# Edits to a nanobody directed at a putative lumazine-binding protein

The target was a putative lumazine-binding protein from Bacillota.

Target sequence: METRREKSIRDLLEQYFDAISNADVVKLKTIFHPNASMYGYLGDQVVVGTPEIFYADLNSKPSMIKQNIKCTCVVDSIQVISNTATASILVDNFYGVATVNDSFHLIKFDNEWKIVCKTFTTL

Starting nanobody, numbered sequentially along the chain: QVQLVESGGGLVQAGGSLRLSCAASESLSDVSLMGWFRQAPGPEREFVATIFLSSDIPYYRNSVKGRFTISRDNAKNTVYLQMNNMKPEDTAVYYCAAARSFLEMPFGRALYWGQGTQVTVSS

Here is the predicted structure of the unmutated complex.
């Protein structure tokens, strides 16, 4: 049975997926901590830094919803230890280009869960 | 059809500067960003820098950050790469590219590629 804190993380991941589906960068900025980091691979290209490149890319084109791109999200894992958590999701058919595995580290900050680090890879 | 034309390549001493230009033959309504890749001897083009055409937000490969600056002149459909404090490892053929998104470029989905301009940094 899922705990109350695990459900809080699941709810955040659902809000994350809703935000990326609608290219809602304002909402994403409330989910990510302002000092969040982001590292990963788009194919063989390493991406190092913060979510700013992700926000810029989402802002540069119509959302997946507006383009009628069918994208799905499955939560692979959630672990909560006190005010910290880790989670992973699989995002299939992101912008019709890639399947992406996202891994998150989260903290409870000002009584809200925030993503402080995202790592990712395309599959 | 759109053509991308690079210019400004050449020979420079280590520590020197060069400025590359990439002119598009017409307005690029079907892309959201333009950028630069480079290819040294070897099979792979590597990302150097990109700029989003709607926001002017740049993104750089870490090894050039602080040394290279990407900019554009919207009125001339031209993107520039100012390369300062150049090092022998910057020696490569530099390619201009234009794409729908940053997500798509690593998968070879740039819509337009230039022919390339040689940059050689002597030690």
């Amino acid at each position: 049975m899922e705990t109350r804190r695990e459900k809080s993380i699941r709810d955040l991941l659902e809000q994350y997926f809703d935000a990326i589906s609608n290219a809602d960068v304002v909402k994403l900025k409330t989910i990510f901590h302002p000092n969040a980091s982001m590292y990963g691979y788009l194919g063989d290209q390493v991406v190092v830094g913060t979510p700013e490149i992700f926000y810029a890319d989402l802002n540069s084109k119509p959302s997946m919803i507006k383009q009628n791109i069918k994208c799905t999200c499955v939560v692979d894992s959630i672990q909560v230890i006190s005010n910290t958590a880790t989670a992973s999701i699989l995002v299939d058919n992101f912008y019709g280009v890639a399947t992406v595995n996202d891994s998150f580290h989260l903290i409870k900050f000002d009584n809200e869960w925030k993503i402080v680090c995202k790592t990712f890879t395309t599959l | 059809q759109v053509q991308l034309v690079e210019s400004g390549g050449g020979l420079v001493q280590a520590g020197g500067s060069l400025r590359l230009s990439c002119a598009a033959s017409e307005s690029l309504s079907d892309v959201s960003l333009m950028g630069w890749f480079r290819q040294a001897p070897g099979p792979e083009r590597e990302f150097v820098a990109t700029i989003f055409l709607s926001s002017d937000i740049p993104y750089y490969r870490n090894s050039v950050k602080g040394r290279f600056t990407i900019s554009r002149d919207n009125a001339k459909n031209t993107v520039y790469l100012q390369m300062n404090n150049m090092k022998p490892e910057d020696t490569a053929v530099y390619y201009c590219a234009a794409a729908r998104s940053f997500l798509e470029m690593p998968f070879g989905r740039a819509l337009y590629w230039g022919q390339g301009t040689q940059v050689t940094v002597s030690s």

All structures and outcomes here were predicted by a model rather than measured, and real binding may differ.

1. The CDR3 edit p.Leu103Thr ranked better than the starting design and became the reference. Leucine had rested against target Leu42, Phe94, Tyr95 and Val97. Threonine retained only Phe94 among these, but kept the backbone hydrogen bond to target Asp57 and added a side-chain bond to it. A smaller, polar residue may have fitted more comfortably beside that carboxylate.

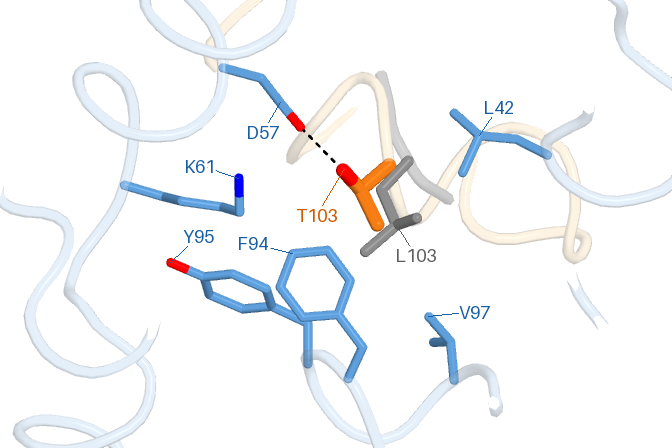
The p.Leu103Thr site, with the old side chain gray, the new one orange and target residues, including Asp57 and Phe94, blue. The close-ups each come from a single predicted structure, whose polar contacts are dashed; the text counts only contacts that most of the models share.

2. With p.Arg109Pro, also in CDR3, the mutant came out behind in the prediction. Arginine had lain against target Val97, whereas proline made no lasting contact. Its short reach or its constraint on the backbone could have been responsible.

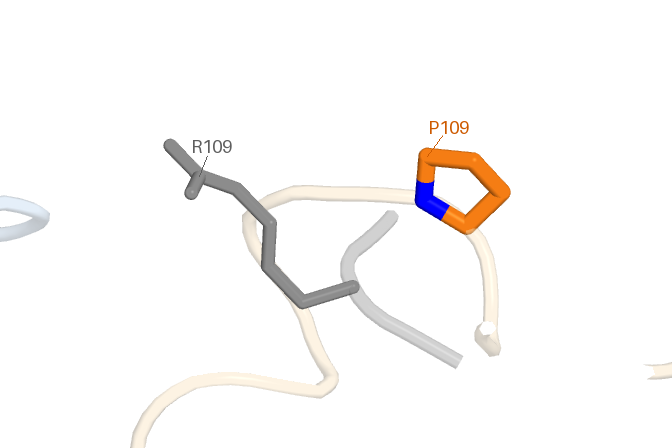
The p.Arg109Pro site, with the old binder laid onto the new pose and no target residue near enough to draw.

3. The CDR3 edit p.Pro106Met was predicted to boost binding and was carried forward. Methionine touched the same target residues as proline, Leu42 and Gln45, perhaps fitting them more closely with its flexible chain. Binder Thr103 reached target Val97 but lost both hydrogen bonds to Asp57, while an unfavorable approach between binder Glu44 and target Asp44 disappeared.

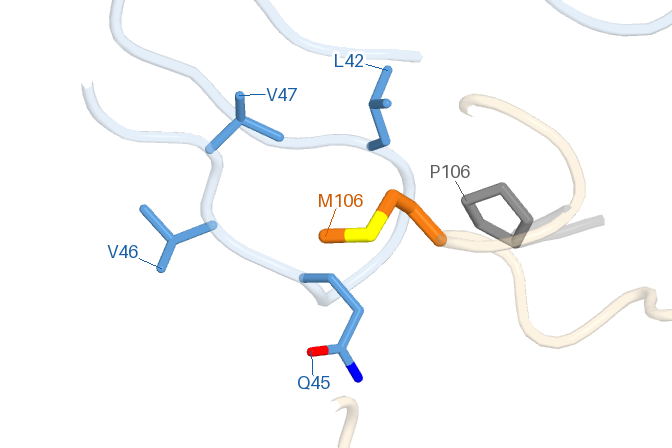
The p.Pro106Met site with target Leu42, Gln45, Val46 and Val47.

4. Combining p.Phe52Thr in CDR2 with p.Phe102Tyr in CDR3 gave a mutant that ranked far worse. In the reference, binder Phe52 covered target Ile53, Ala56, Asp57 and Ser60, and binder Phe102 met target Leu42, Val47, Ile53 and Asp57. The model could not place the mutant reliably, and neither edit could be blamed individually.

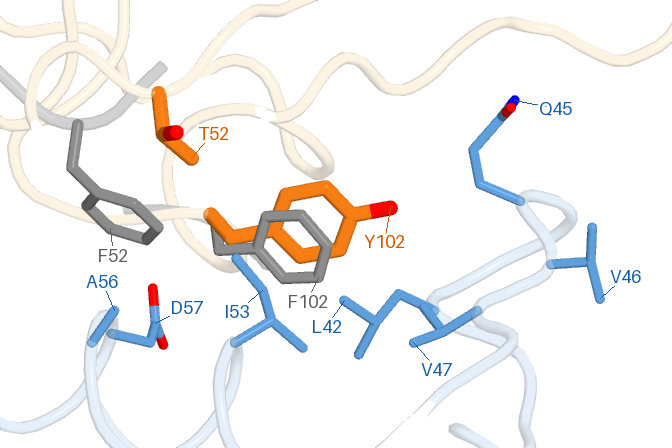
The p.Phe52Thr and p.Phe102Tyr sites with target Leu42, Val47, Ile53, Ala56 and Asp57.

5. By the model, the CDR2 mutant p.Tyr59Met was much less likely to bind. Methionine preserved the contacts with target Val47 and Ile53 but lost tyrosine's hydrogen bond to the Val48 backbone. Binder Phe52, Ile57 and Phe102 also each lost a contact, suggesting that the flat ring had helped to seat its neighbors.

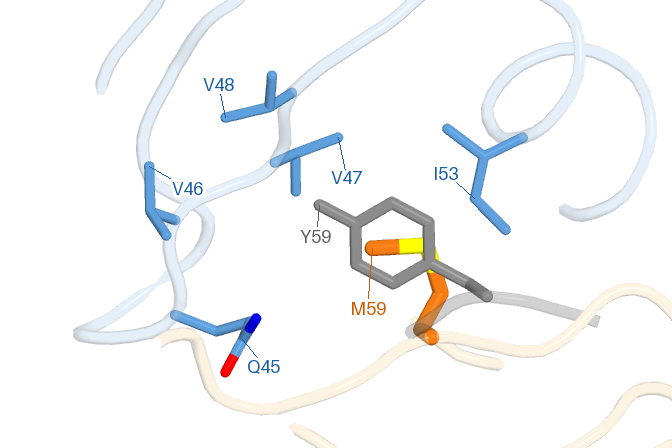
The p.Tyr59Met site with target Val47, Val48 and Ile53.

6. The CDR3 mutant p.Phe107Met came out ahead in the prediction and became the reference. Methionine kept phenylalanine's contacts with target Leu42, Ala98 and Thr122 and gave up Gly43. New hydrogen bonds joined the backbone of binder Phe47 to target Gln45, and binder Arg109 to the target Val97 backbone. The slimmer side chain may have let the surfaces settle together.

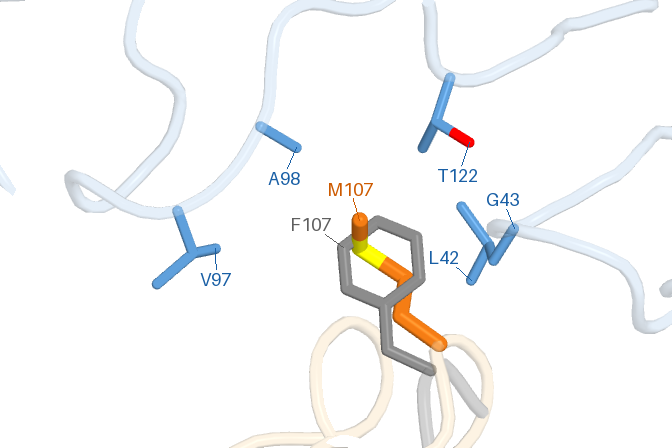
The p.Phe107Met site with target Leu42, Gly43, Ala98 and Thr122.

7. The edit p.Tyr59His left the ranking about the same and was not adopted. Histidine stayed against target Ile53 but lost Val47 and the Val48 hydrogen bond, while binder Thr103 recovered its bonds to target Asp57. Set beside the methionine result, this suggested that a ring at position 59 mattered more than tyrosine's hydrogen bond.

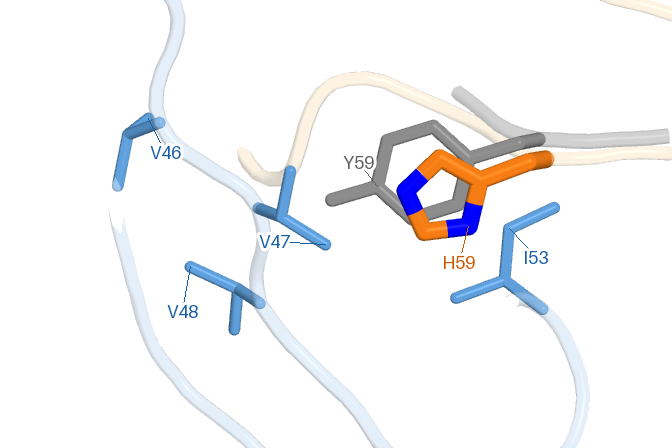
The p.Tyr59His site with target Val47, Val48 and Ile53.

8. The edit p.Phe102Pro was predicted to diminish binding sharply. Proline still touched target Ile53 and Asp57 but no longer reached Leu42 or Val47, and it lacked the amide hydrogen for a backbone bond to Asp57. The binder shifted, and its Phe52 lost target Ile53 and Asp57. A new salt bridge from binder Arg61 to target Asp44 evidently did not compensate.

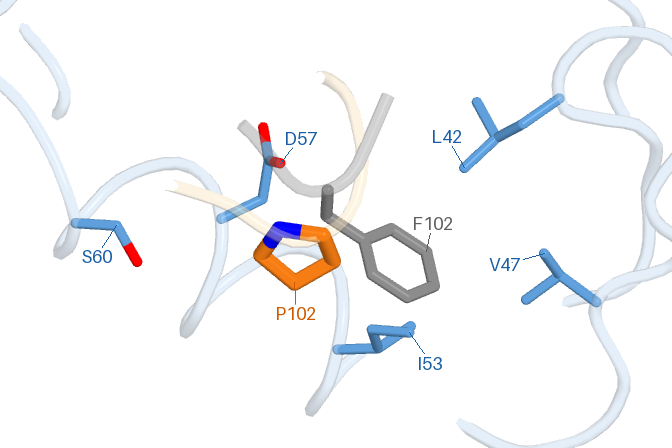
The p.Phe102Pro site with target Leu42, Val47, Ile53 and Asp57.

9. Together, p.Thr103Val and p.Met106Tyr ranked worse. Position 103 exchanged target Leu42 for Val97. Tyrosine kept target Leu42 and Gln45, added Val46 and Val47, and hydrogen-bonded to the Val46 backbone. However, binder Phe47 lost its hold on target Gln45, and binder Tyr59 left target Val47. The bulky ring may have displaced them, although the edits were not tested separately.

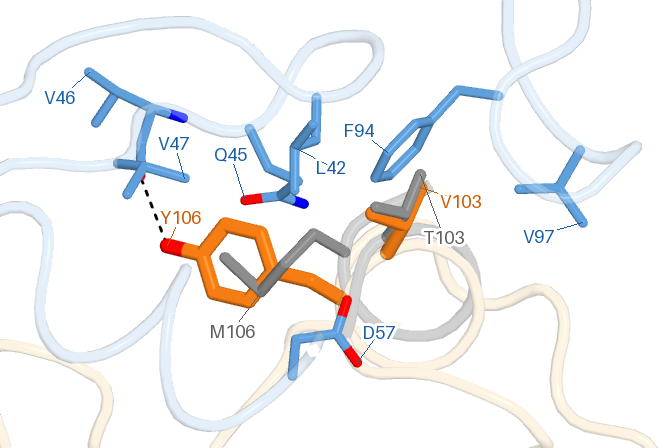
The p.Thr103Val and p.Met106Tyr sites with target Leu42, Gln45, Val46, Val47 and Val97.

10. The pair p.Phe102Met and p.Thr103Arg fell far behind in the prediction. Arginine kept target Leu42, added Phe94 and formed a salt bridge with Asp57. Methionine preserved the backbone bond to Asp57 but lost Leu42 and Val47. The lost hydrophobic contact may have outweighed the new charge pair, though arginine's bulk could also have contributed.

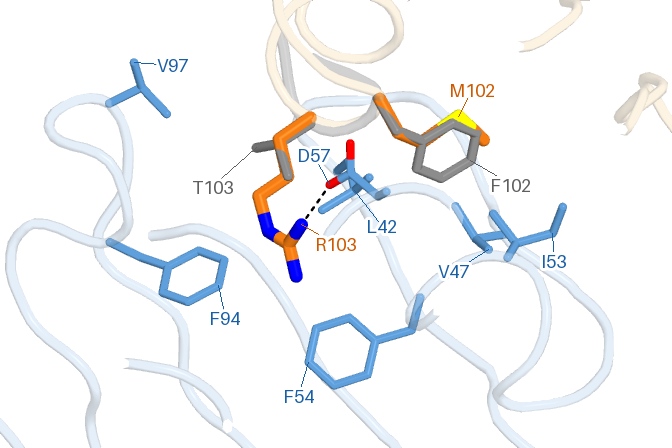
The p.Phe102Met and p.Thr103Arg sites with target Leu42, Val47, Asp57 and Phe94.

11. A mutant carrying p.Phe52Asn and p.Tyr59Met was far less likely to bind, by the model. Small, polar asparagine kept none of phenylalanine's contacts along the target helix, and methionine retained only target Ile53. Since Met59 had already fared badly alone, the share due to asparagine was uncertain.

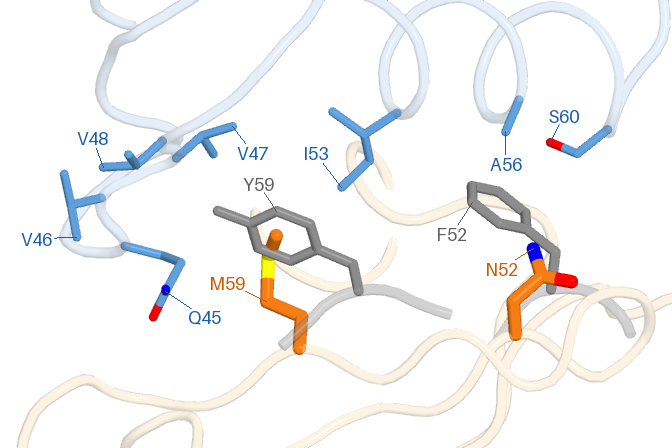
The p.Phe52Asn and p.Tyr59Met sites with target Val47, Val48, Ile53, Ala56 and Ser60.

12. The CDR2 edits p.Pro58Thr and p.Tyr59His ranked better, and both entered the reference. Neither residue at position 58 engaged the target consistently. As before, histidine touched only target Ile53, and binder Thr103 regained its bonds to target Asp57. Because His59 alone had been neutral, the gain appeared to require Thr58, possibly through greater backbone freedom; the contacts did not explain it.

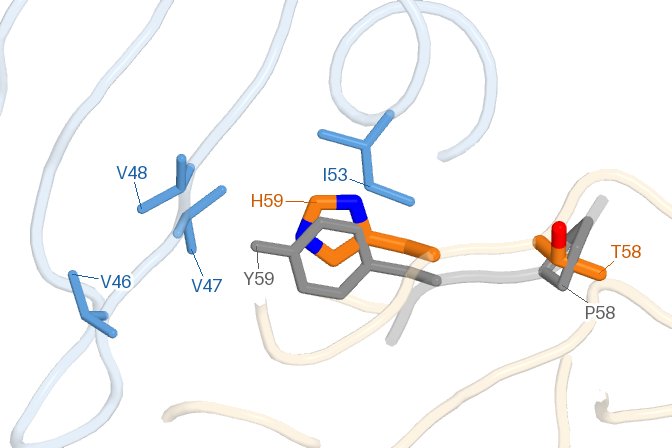
The p.Pro58Thr and p.Tyr59His sites with target Val47, Val48 and Ile53.

13. Predicted binding was essentially unchanged by p.Arg109Tyr, and arginine was retained. Tyrosine lay against target Val97 just as arginine had, suggesting that this position needed reach more than positive charge.

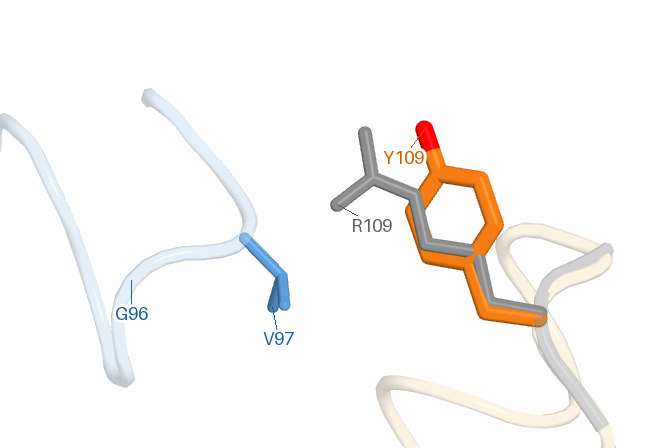
The p.Arg109Tyr site with target Gly96 and Val97.

14. The combination of p.Phe102Gln and p.Arg109His ranked much worse. Glutamine kept most of phenylalanine's contacts, including the backbone bond, but lost target Val47 and put a polar amide beside Leu42 and Ile53. Histidine did not hold target Val97, and binder Thr103 lost its bonds to target Asp57. Either edit could have contributed.

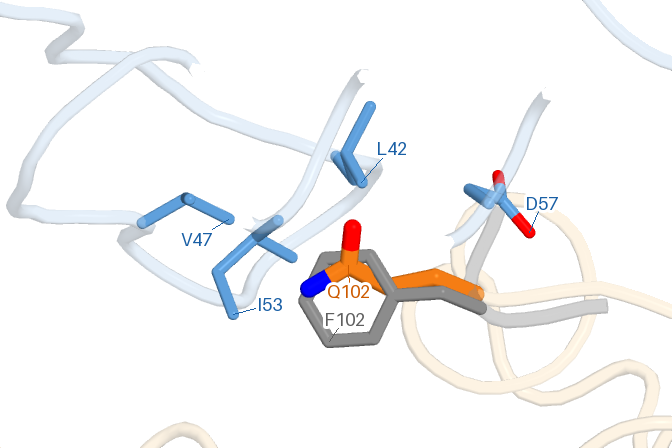
The p.Phe102Gln edit with target Leu42, Val47, Ile53 and Asp57.

15. The mutant p.Thr103Ile came out level in the prediction, so threonine stayed. Isoleucine kept the backbone bond to target Asp57 and traded the side-chain bond for contacts with Leu42, Phe94 and Val97. Hydrogen bonding and hydrophobic contact seemed interchangeable here, perhaps because both residues branch close to the backbone, unlike the original leucine.

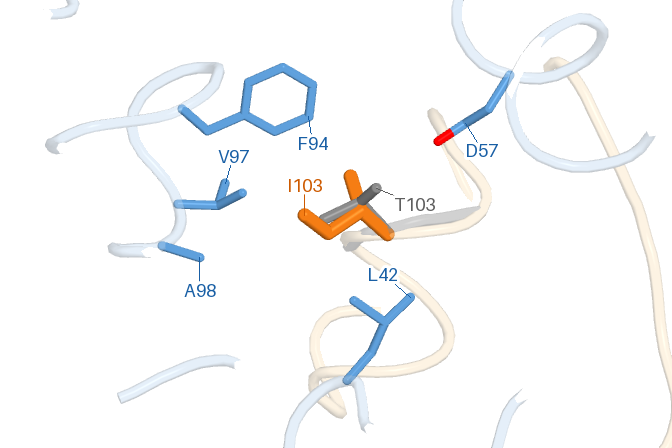
The p.Thr103Ile site with target Leu42, Asp57, Phe94 and Val97.

16. Introducing p.Phe52Met with p.Phe102Ile was predicted to diminish binding greatly. Methionine retained target Ile53, Ala56 and Asp57 but lost Ser60, while isoleucine fell short of target Leu42 and Val47. Binder Thr103 again lost its bonds to target Asp57. Hydrophobicity alone apparently could not replace the two broad rings, although their separate roles were unresolved.

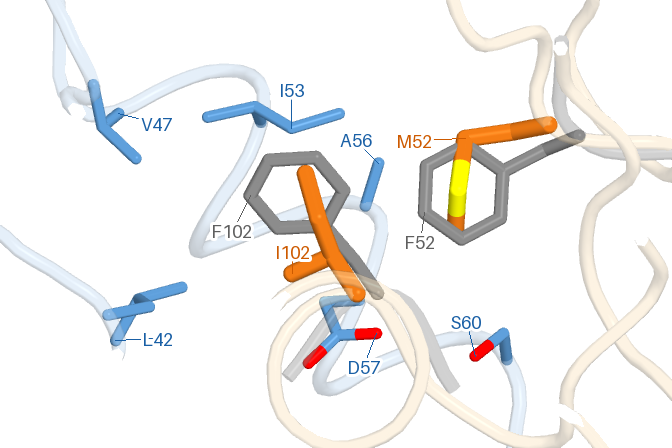
The p.Phe52Met and p.Phe102Ile sites with target Leu42, Val47, Ile53, Ala56, Asp57 and Ser60.

17. With p.Met107His, the mutant ranked far worse. Histidine kept methionine's contacts with target Leu42 and Thr122 and added hydrogen bonds to Thr122 and the Gly43 backbone, so the contacts alone did not account for the decline. A rigid, polar ring may have fitted poorly, or paid more to shed water than its bonds returned.

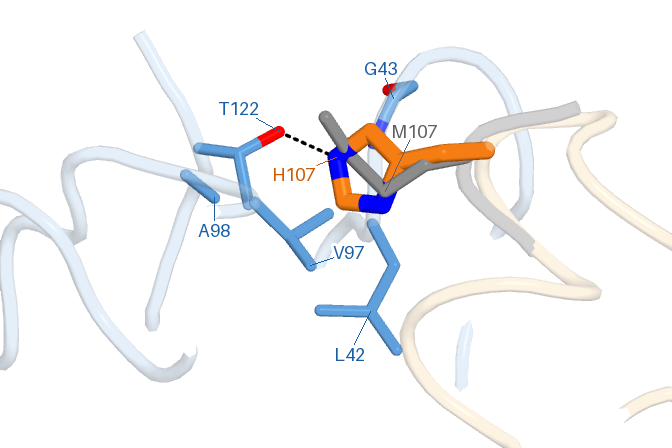
The p.Met107His site with target Leu42, Gly43 and Thr122.

18. The single edit p.Phe52Ser left the mutant far behind in the prediction. Serine maintained none of the contacts with target Ile53, Ala56, Asp57 and Ser60. Binder Ile57 also lost target Ala56, and binder Arg45 lost its backbone bond to target Gln45. The phenyl ring thus appeared to support the interface beyond its own site.

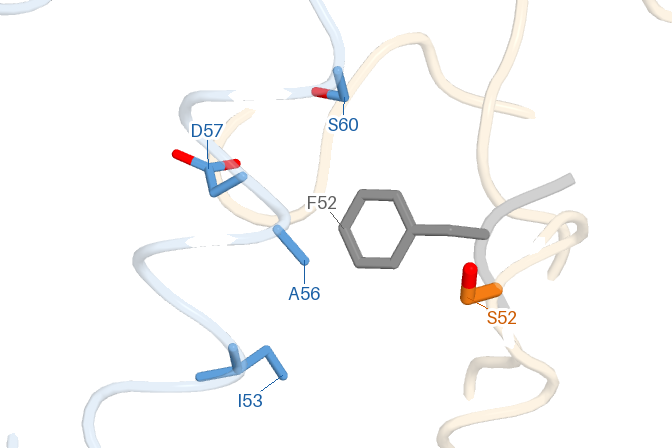
The p.Phe52Ser site with target Ile53, Ala56, Asp57 and Ser60.

The best design was mutant 12, which carried p.Pro58Thr, p.Tyr59His, p.Leu103Thr, p.Pro106Met and p.Phe107Met. It ranked far better than the starting nanobody, and its interface was predicted with confidence.

Final sequence: QVQLVESGGGLVQAGGSLRLSCAASESLSDVSLMGWFRQAPGPEREFVATIFLSSDITHYRNSVKGRFTISRDNAKNTVYLQMNNMKPEDTAVYYCAAARSFTEMMMGRALYWGQGTQVTVSS

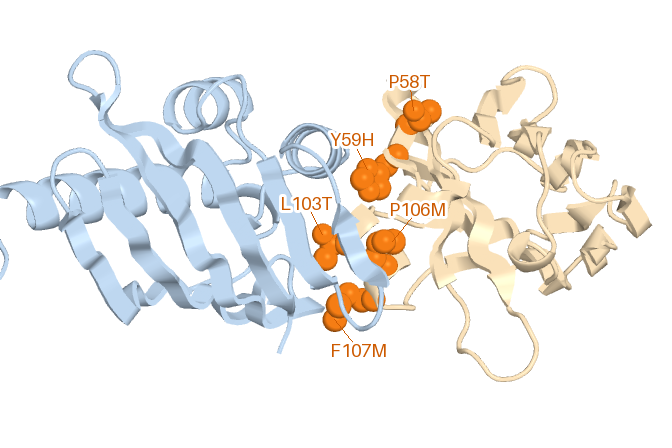
The final complex, with the target pale blue, the binder pale orange and side chains that differ from the start as orange spheres.

The predictions favored two phenylalanines as the binder's anchors. Phe52 lay along the target helix from Ile53 to Ser60, and Phe102 spanned target Leu42, Val47 and Ile53 while its backbone bonded to Asp57. Every mutant that replaced either ranked far worse, though most carried a second edit.

Around these anchors, the model preferred flexible, nonpolar methionines at binder positions 106 and 107, both against target Leu42. Position 103 accepted threonine or isoleucine beside target Asp57, and position 109 accepted arginine or tyrosine, each able to reach target Val97. Position 59 favored an aromatic ring against target Ile53, best as histidine paired with Thr58.

The single edits to avoid, by these predictions, were serine at 52, methionine at 59, proline at 102 or 109, and histidine at 107. Extra hydrogen bonds or salt bridges did not rescue designs that gave up well-fitted nonpolar side chains.